Designing a minibinder against a bacterial DinB-like protein

A tryptophan sits in a loop at this binding site, offering a broad aromatic ring to whatever settles beside it. It belongs to our target, a bacterial DinB-like domain-containing protein, and the rest of the site combines further loop residues with the surface of a helix. The structures and outcomes we discuss are all computed, and none rests on a measured affinity.

Here is the target: MNTLLKYIIEELKNIQNGKIWIGSSYTSKLNSIDNSLVFKRPIKDMHSIAEIISHLTLWRNEALLKIKTGTGSKTDDCEENWLTNSKLQDKGWDTIKTEYDNTLTELITLLKEKDDSFLKKEYYDTDFKGNYEYSFLLNGMLQHDIYHLGQLGLIIKYLKQ

And here is the starting binder, 63 residues long: SELRDFLKKKSHDELVEMAGGFYFDIDNFDYEKHPGFYNSVYNKLSSMSKEELIELLKYRFTR

Backbone model:
Amino acid sequence: MNTLLKYIIEELKNIQNGKIWIGSSYTSKLNSIDNSLVFKRPIKDMHSIAEIISHLTLWRNEALLKIKTGTGSKTDDCEENWLTNSKLQDKGWDTIKTEYDNTLTELITLLKEKDDSFLKKEYYDTDFKGNYEYSFLLNGMLQHDIYHLGQLGLIIKYLKQ
Amino acid sequence: SELRDFLKKKSHDELVEMAGGFYFDIDNFDYEKHPGFYNSVYNKLSSMSKEELIELLKYRFTR
């Protein structure tokens, strides 16, 4: 039985590309702004769109690693957590966006092979330094996506001012 | 900081609206369809002082 995993997968898909109760998806928000603005911080202390998407991509790749191998490789103080806009500009927006989109595709592929008993299995979290259930990881990914979705919406608003 | 200076220029009402953006999509949430959730968030944030809202928003924008 994989009813809970199907629900989690649908929520991840809806937040990124579909319809959600609290507002518009990541794709809808990213389509609402000129791509020339994705490396701009509205204010020096805020993040750029590219910084947020790169940050999400890193932690989705870490989640994929945890699902595949049972452990992660990064902690919150790693350089990749918040790459500079200079490095992100060198990488280019099309590459950043493609890598981000690919993480969801890969995550769906990995989770579709599993049933709900997987949610009770544990992984080792290198950042939190302990064993956690995969339900904690997947719920954390939903929470992380929603947090940054709100942040992204405000960033976009202030880029247009 | 530049962010703190930006936030200090906002009115209490503007800071409440801005902080609400971390609970629902400022430009796309249907306030008329979901007035209970909107009012609950608004009442909570409106009860916070301007300084509390500034510290909350500094934290939220930098994380």
């Amino acid at each position: 039985m994989n009813t809970l995993l199907k629900y989690i997968i649908e929520e991840l898909k809806n937040i990124q590309n579909g319809k959600i109760w609290i507002g518009s998806s990541y794709t809808s928000k990213l389509n609402s702004i000129d791509n020339s603005l994705v490396f701009k911080r509205p204010i020096k202390d805020m993040h750029s769109i590219a910084e947020i998407i790169s940050h999400l991509t890193l932690w989705r790749n870490e989640a994929l690693l945890k699902i595949k191998t049972g452990t992660g490789s990064k902690t919150d103080d790693c350089e990749e957590n918040w790459l500079t806009n200079s490095k992100l500009q060198d990488k280019g927006w099309d590459t950043i966006k493609t890598e981000y989109d690919n993480t969801l595709t890969e995550l769906i592929t990995l989770l579709k092979e599993k049933d709900d008993s997987f949610l009770k299995k544990e992984y080792y979290d290198t950042d939190f330094k302990g064993n956690y259930e995969y339900s904690f990881l997947l719920n954390g990914m939903l929470q992380h996506d929603i947090y940054h979705l709100g942040q992204l919406g405000l960033i976009i608003k202030y880029l247009k001012q | 900081s530049e962010l703190r200076d930006f936030l200090k220029k906002k009115s209490h009402d503007e800071l409440v609206e801005m902080a609400g953006g971390f609970y629902f999509d400022i430009d796309n949430f249907d306030y008329e369809k979901h007035p209970g959730f909107y009012n609950s968030v608004y009442n909570k944030l409106s009860s916070m002082s301007k300084e509390e809202l500034i510290e909350l928003l500094k934290y939220r924008f930098t994380r």

The binder has four helices. Its N-terminus and helix 1 lie against the target loop running from I43 to H47. Its middle loop and helix 3 meet the target loop from W21 to S24, while helices 2 and 4 reach the target helix that runs through Y147, Q151, L154 and Y158. Each variant is made from the best design so far, which we call the baseline, and is compared with it. Substitutions are always in the binder.

1. We begin with M18S+F61N, and the modelled interaction gets weaker. In the baseline, M18 in helix 2 rests against the target's Y158, and F61 in helix 4 lies on the target's M46 and L154. Serine and asparagine are smaller and polar, so lost hydrophobic packing is a likely explanation. The variant yields no reliable bound structure, however, and we cannot divide the cost between its substitutions.

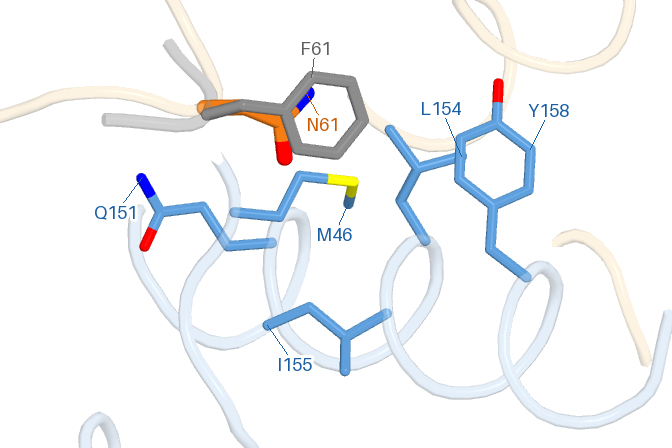
F61N near the target's M46, L154 and Y158, with the old side chain in gray, the new one in orange and target residues in blue. In every panel, a dashed line is a polar contact in that particular model; the description keeps to bonds found in a majority of the models.

2. L3W+F61Y is predicted to bind worse. L3, in helix 1, fits against the target's I43, D45 and M46 and hydrogen-bonds to D45 through its backbone. Tryptophan may be too bulky there, and tyrosine at 61 brings a hydroxyl toward the nonpolar M46 and L154. Both ideas remain inferences, because the model cannot place this binder with confidence.

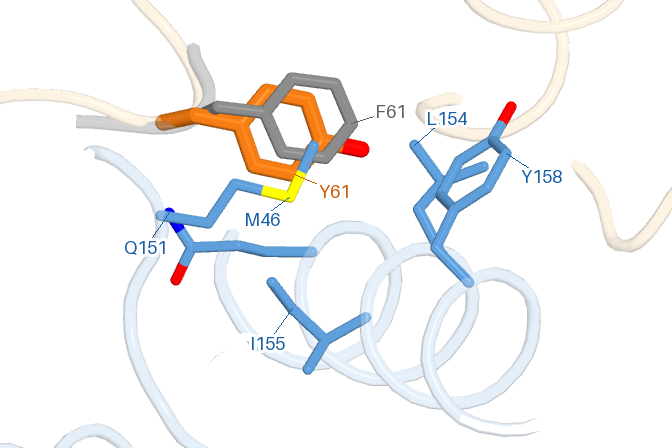
F61Y, with the variant laid onto the earlier design's pose, beside the target's M46, L154 and Y158.

3. With D25L+F37V, the modelled interface deteriorates. The binder's D25, in the middle loop, forms a salt bridge with the target's K29, hydrogen-bonds to the side chain and backbone of S24, lies against G23 and pairs its backbone with that of I22. Leucine has no charge or polar side-chain atoms to offer. Meanwhile, valine removes the helix 3 ring that rests on the target's W21. Either loss could matter, and no dependable pose emerges to tell us more.

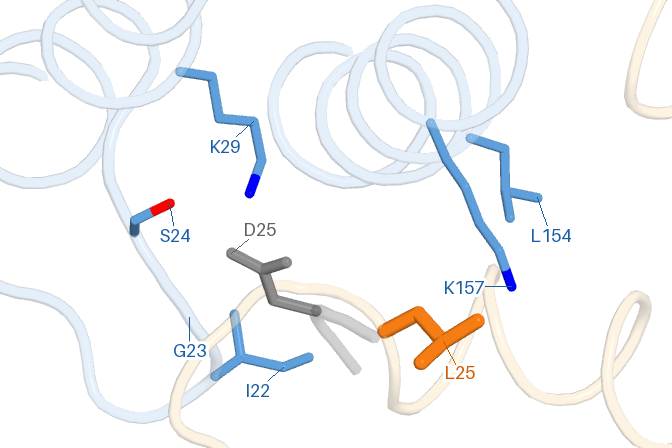
D25L and the target's I22, G23, S24 and K29.

4. L3A+Y59R is expected to hurt. Alanine cuts away most of the side chain that meets the target's I43 and M46. Y59, in helix 4, only grazes the target's Y147, so arginine has little direct contact to disrupt, though it could disturb the binder itself. The leucine is the more obvious suspect, but the binding mode is too uncertain to check.

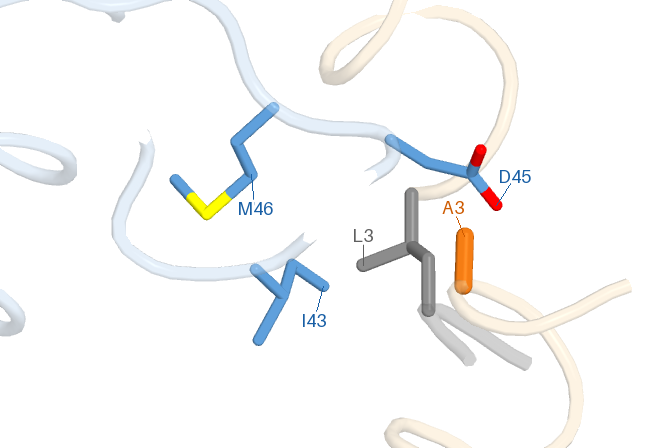
L3A next to the target's I43, D45 and M46.

5. Next comes H34F+P35G, which leaves predicted binding about the same. H34, in the loop before helix 3, both touches the target's W21 and hydrogen-bonds to it. Phenylalanine keeps the packing but cannot make the bond, and the binder's F29 also slips off W21. Neither proline nor glycine at 35 has a lasting target contact. The hydrogen bond appears dispensable in this setting, and we keep the starting design.

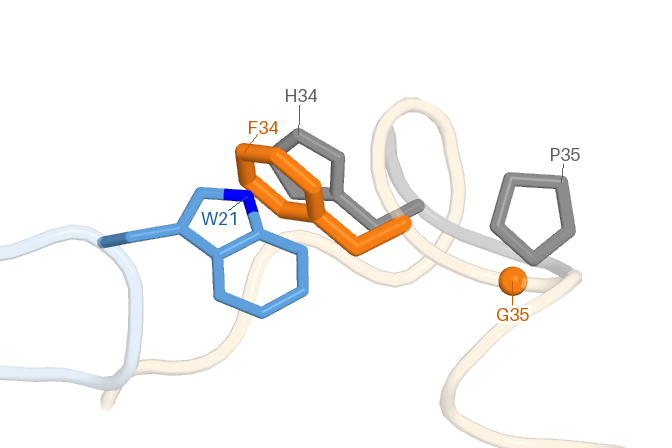
H34F+P35G beside the target's W21.

6. R4E+I26L is predicted to strengthen binding. In the middle loop, I26 only brushes the target's L154, whereas L26 settles against K157. A lysine has a long hydrocarbon stem, and leucine, branching farther from the backbone than isoleucine, may reach it more easily. Position 4 in helix 1 stays clear of the target, but its charge reversal could contribute indirectly. Although the binder's R60 loses its backbone hydrogen bond to the target's Y147, this pair becomes the baseline.

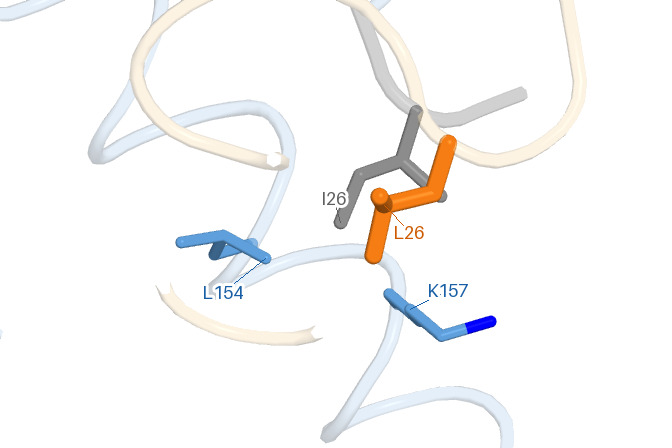
I26L with the target's L154 and K157.

7. For F22W+F61V, the modelled interaction gets much weaker. F22, in helix 2, lies across the target's G150, Q151 and L154, close to the helix surface, where a larger ring may not fit. Valine at 61 remains hydrophobic but probably cannot span M46 and L154 as phenylalanine does. Both substitutions alter residues that meet L154, and no convincing complex is predicted.

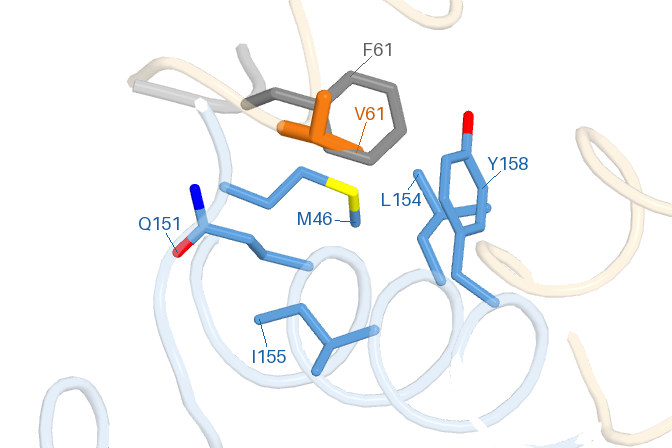
F61V among the target's M46, Q151, L154, I155 and Y158.

8. The modelled interface deteriorates with E2L+Y59E. In helix 1, L2 keeps the backbone hydrogen bond to the target's D45 and the contact with K44, but loses the packing that E2 has on I43. E59 skims the target's Y147 just as tyrosine does, and the binder's R60 regains its backbone bond to Y147. These small shifts explain little, though losing a negative charge beside the target's K44 may play a part.

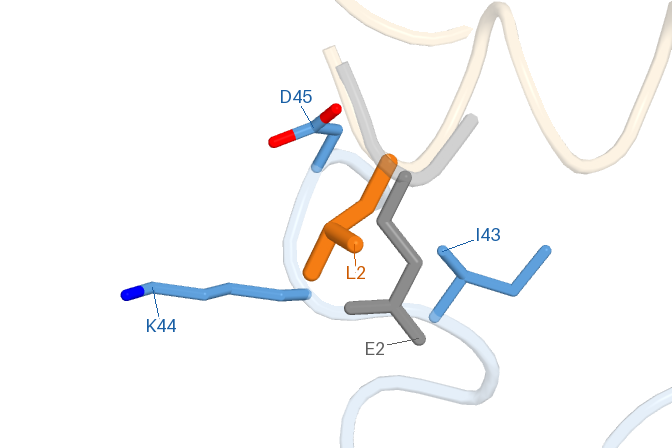
E2L alongside the target's I43, K44 and D45.

9. F24Y+R63H is predicted to bind better. Position 24, in the middle loop, makes only glancing contact with the target's I22 before and after. The C-terminal residue likewise stays at the fringe of the target's H47, W82, Y147, H148 and Q151. The visible gain is elsewhere, as the binder's F61 now also meets the target's I155. Perhaps helix 4 seats more snugly, but we cannot say which substitution is responsible. Both are carried forward.

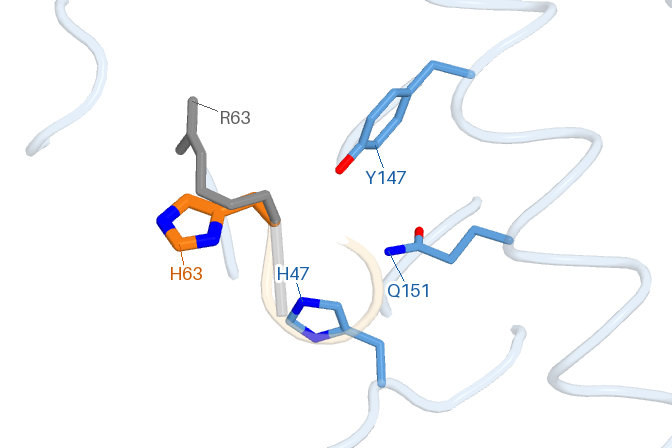
R63H near the target's H47, Y147 and Q151.

10. F6Y+D25E is predicted to weaken binding sharply, conservative as it looks. F6, in helix 1, touches the target's I43, M46 and Y158, while Y6 keeps only I43, and the binder's F61 picks up Y158. E25 retains the salt bridge to the target's K29 and the hydrogen bonds to S24, but loses the backbone pairing with I22. The extra methylene may push the loops out of register, and the hydroxyl at 6 may suit its nonpolar neighbours poorly. Keeping the charge is not enough to protect this variant.

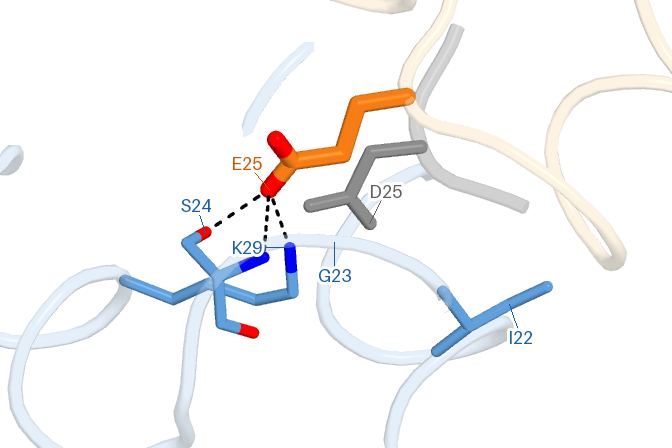
D25E facing the target's I22, G23, S24 and K29.

11. With L3E+F61S, the modelled interaction weakens greatly. By now, L3 rests on the target's D45 and M46, and F61 on M46, L154 and I155. Glutamate would put a negative charge beside the target's aspartate, serine would leave the hydrophobic patch uncovered, and M46 would lose both of these partners. That is a plausible account, although there is no trustworthy pose to confirm it.

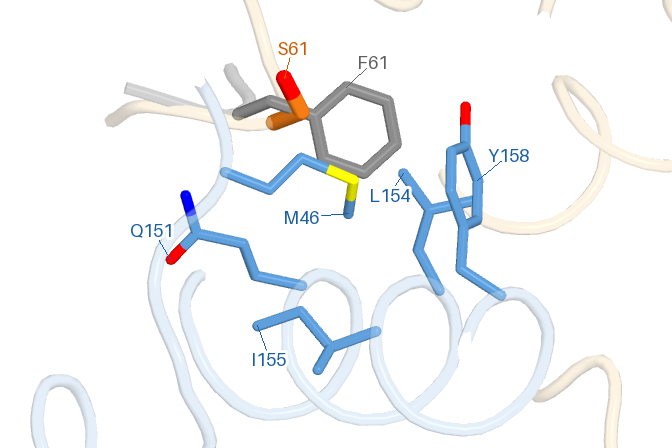
F61S opposite the target's M46, L154 and I155.

12. We now make F37Y alone, and the modelled interface improves. Both rings lie against the target's W21, and no new hydrogen bond appears. The effect belongs to this substitution, yet the contacts do not explain it. One possibility is that the hydroxyl suits a partly exposed edge while the ring preserves aromatic packing. Y37 joins the baseline.

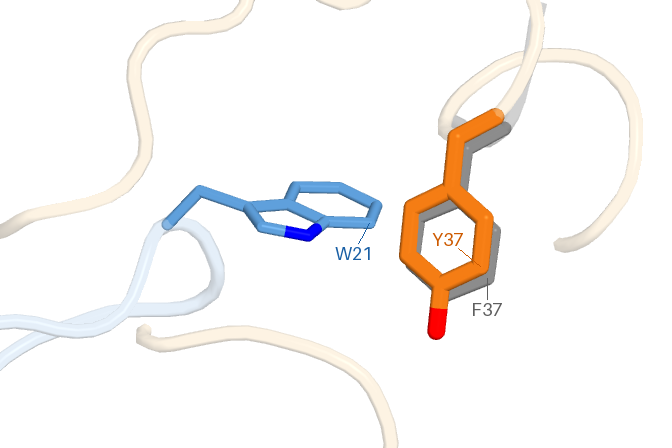
F37Y against the target's W21.

13. N43S+L57S is predicted to bind far better. These positions, in helices 3 and 4, have no persistent contact with the target before or after, but the interface shifts. The binder's R60 now hydrogen-bonds to the backbone of the target's Y147, in place of a bond from its own backbone to that residue. F61 gains a backbone hydrogen bond to the target's Q151, while F22 leaves G150 and Q151. We might infer that smaller side chains let the binder's helices settle differently, without knowing which serine matters. We adopt both.

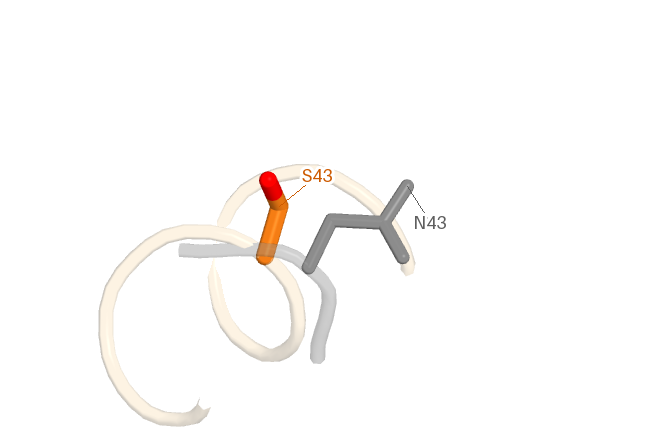
N43S, with no target residue close enough to be drawn.

14. Y24I+I54V is expected to hurt. Isoleucine at 24 gives up the light touch on the target's I22, and position 54 in helix 4 stays away from the interface. The middle loop seems to move: D25 loses its backbone pairing with the target's I22, and L26 leaves K157. The binder's N28 gains contact with the target's G23 and S24, and Y37 with I22, but these do not compensate. The ring at 24 may help shape the loop.

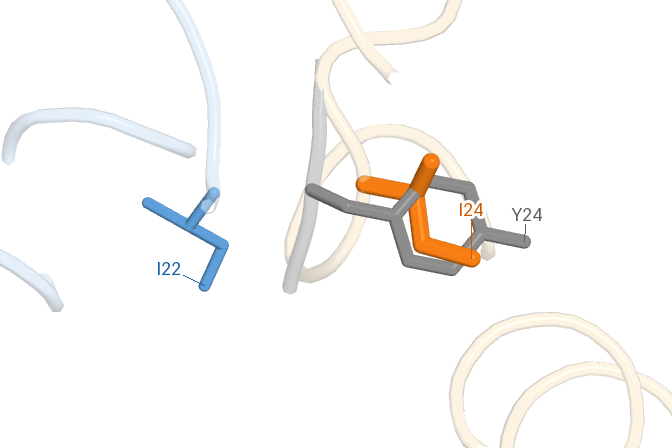
Y24I near the target's I22.

15. For K10V+Y37F, the modelled interface deteriorates severely. The binder adopts a different pose. K10, in the loop after helix 1, grazes the target's Y158, whereas V10 grazes L154, and F37 no longer holds steadily to W21. The direction agrees with the preference for tyrosine in variant 12. Still, phenylalanine reaches W21 in earlier designs, so the valine or the changed background may be involved in the move.

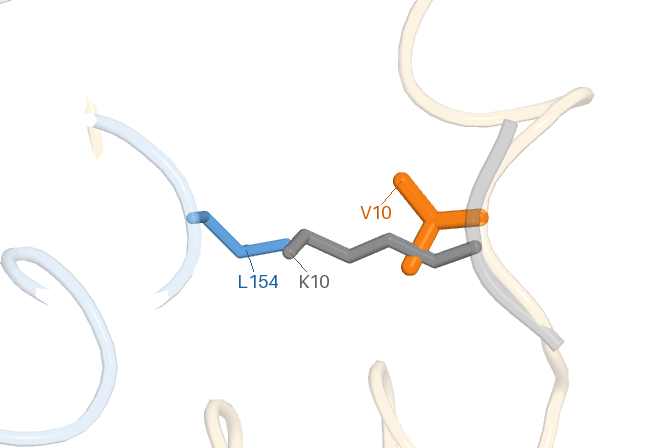
K10V by the target's L154, with the old binder laid onto the new pose.

16. E2D+F29I is predicted to bind worse. The shorter D2 keeps the backbone bond to the target's D45 but no longer reaches I43. In the middle loop, F29 covers the target's W21 and I22, and isoleucine holds neither. The binder's H34 gains hydrogen bonds to W21 and Y37 touches I22, yet D25 again loses its backbone pairing with I22. Both new side chains seem to lack the reach of the originals.

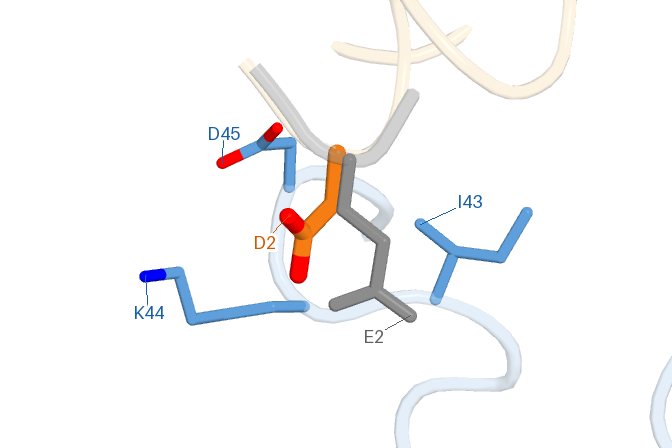
E2D with the target's I43, K44 and D45.

17. D25V+Y37M makes the modelled interaction much weaker. V25 touches the target's I22, G23 and L149, but the hydrogen bonds and salt bridge of D25 are gone. The binder's D27 takes over the pairing with the target's K29, M37 lies on W21 and I22, and F22 returns to Q151. Elsewhere, L26 leaves K157 and F61 loses its backbone bond to Q151. Extra nonpolar contact and a substitute salt bridge apparently cannot replace the original arrangement, though the lost ring at 37 may share the blame.

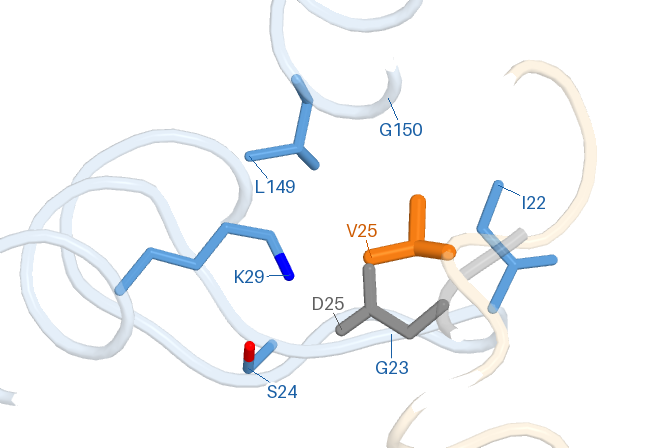
D25V amid the target's I22, G23, S24, K29 and L149.

18. L3H+N28D is predicted to weaken binding greatly. Histidine puts a polar ring where leucine meets the target's D45 and M46. N28 only skirts the target's G23 and S24, but aspartate adds a negative charge to a binder loop already holding D25, D27 and D30. A poor fit or local repulsion could be responsible; the model finds no secure placement from which to judge.

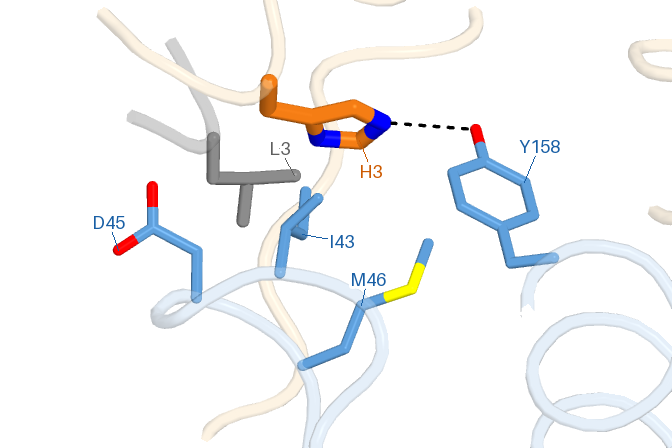
L3H near the target's I43, D45 and M46.

The best design is therefore variant 13, which carries R4E+F24Y+I26L+F37Y+N43S+L57S+R63H. It has a confidently modelled interface and is predicted to bind far better than the starting design.

Its sequence is: SELEDFLKKKSHDELVEMAGGFYYDLDNFDYEKHPGYYNSVYSKLSSMSKEELIELSKYRFTH

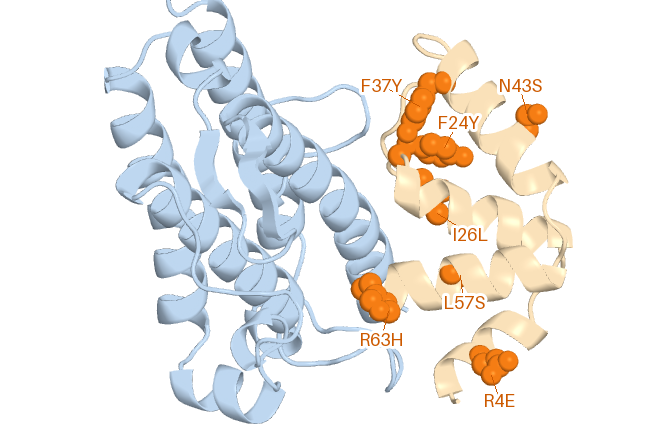
The whole final complex, with the target in pale blue, the binder in pale orange and the side chains that differ from the start as orange spheres.

So what does this target want? Around its I43, M46, L154, I155 and Y158, the predictions favor hydrophobic side chains of a particular size: leucine at binder position 3, phenylalanine at 6, 22 and 61, and methionine at 18. Every variant that alters one of these is predicted to bind worse, although each also carries a second substitution. At the target's W21, the predictions favor aromatic company from F29, Y37 and a ring at 34, with tyrosine over phenylalanine at 37 the only preference tested alone.

For the polar surface, they favor a short acid, D25, that engages the target's S24 and K29 while its backbone pairs with I22. Beside it, the preferred loop has Y24, and L26 resting on the target's K157. At the ends of the binder, S1, E2 and L3 hydrogen-bond to the target's D45, and R60, F61 and T62 to its Y147, Q151 and H47.

The predictions argue against shrinking, enlarging or adding polarity to the hydrophobic anchors, shortening the side chains at 2 and 29, and making position 25 longer or nonpolar. They leave room for change at the margins and away from the interface, where the serine pair at 43 and 57 brings the largest predicted gain without either residue steadily touching the target.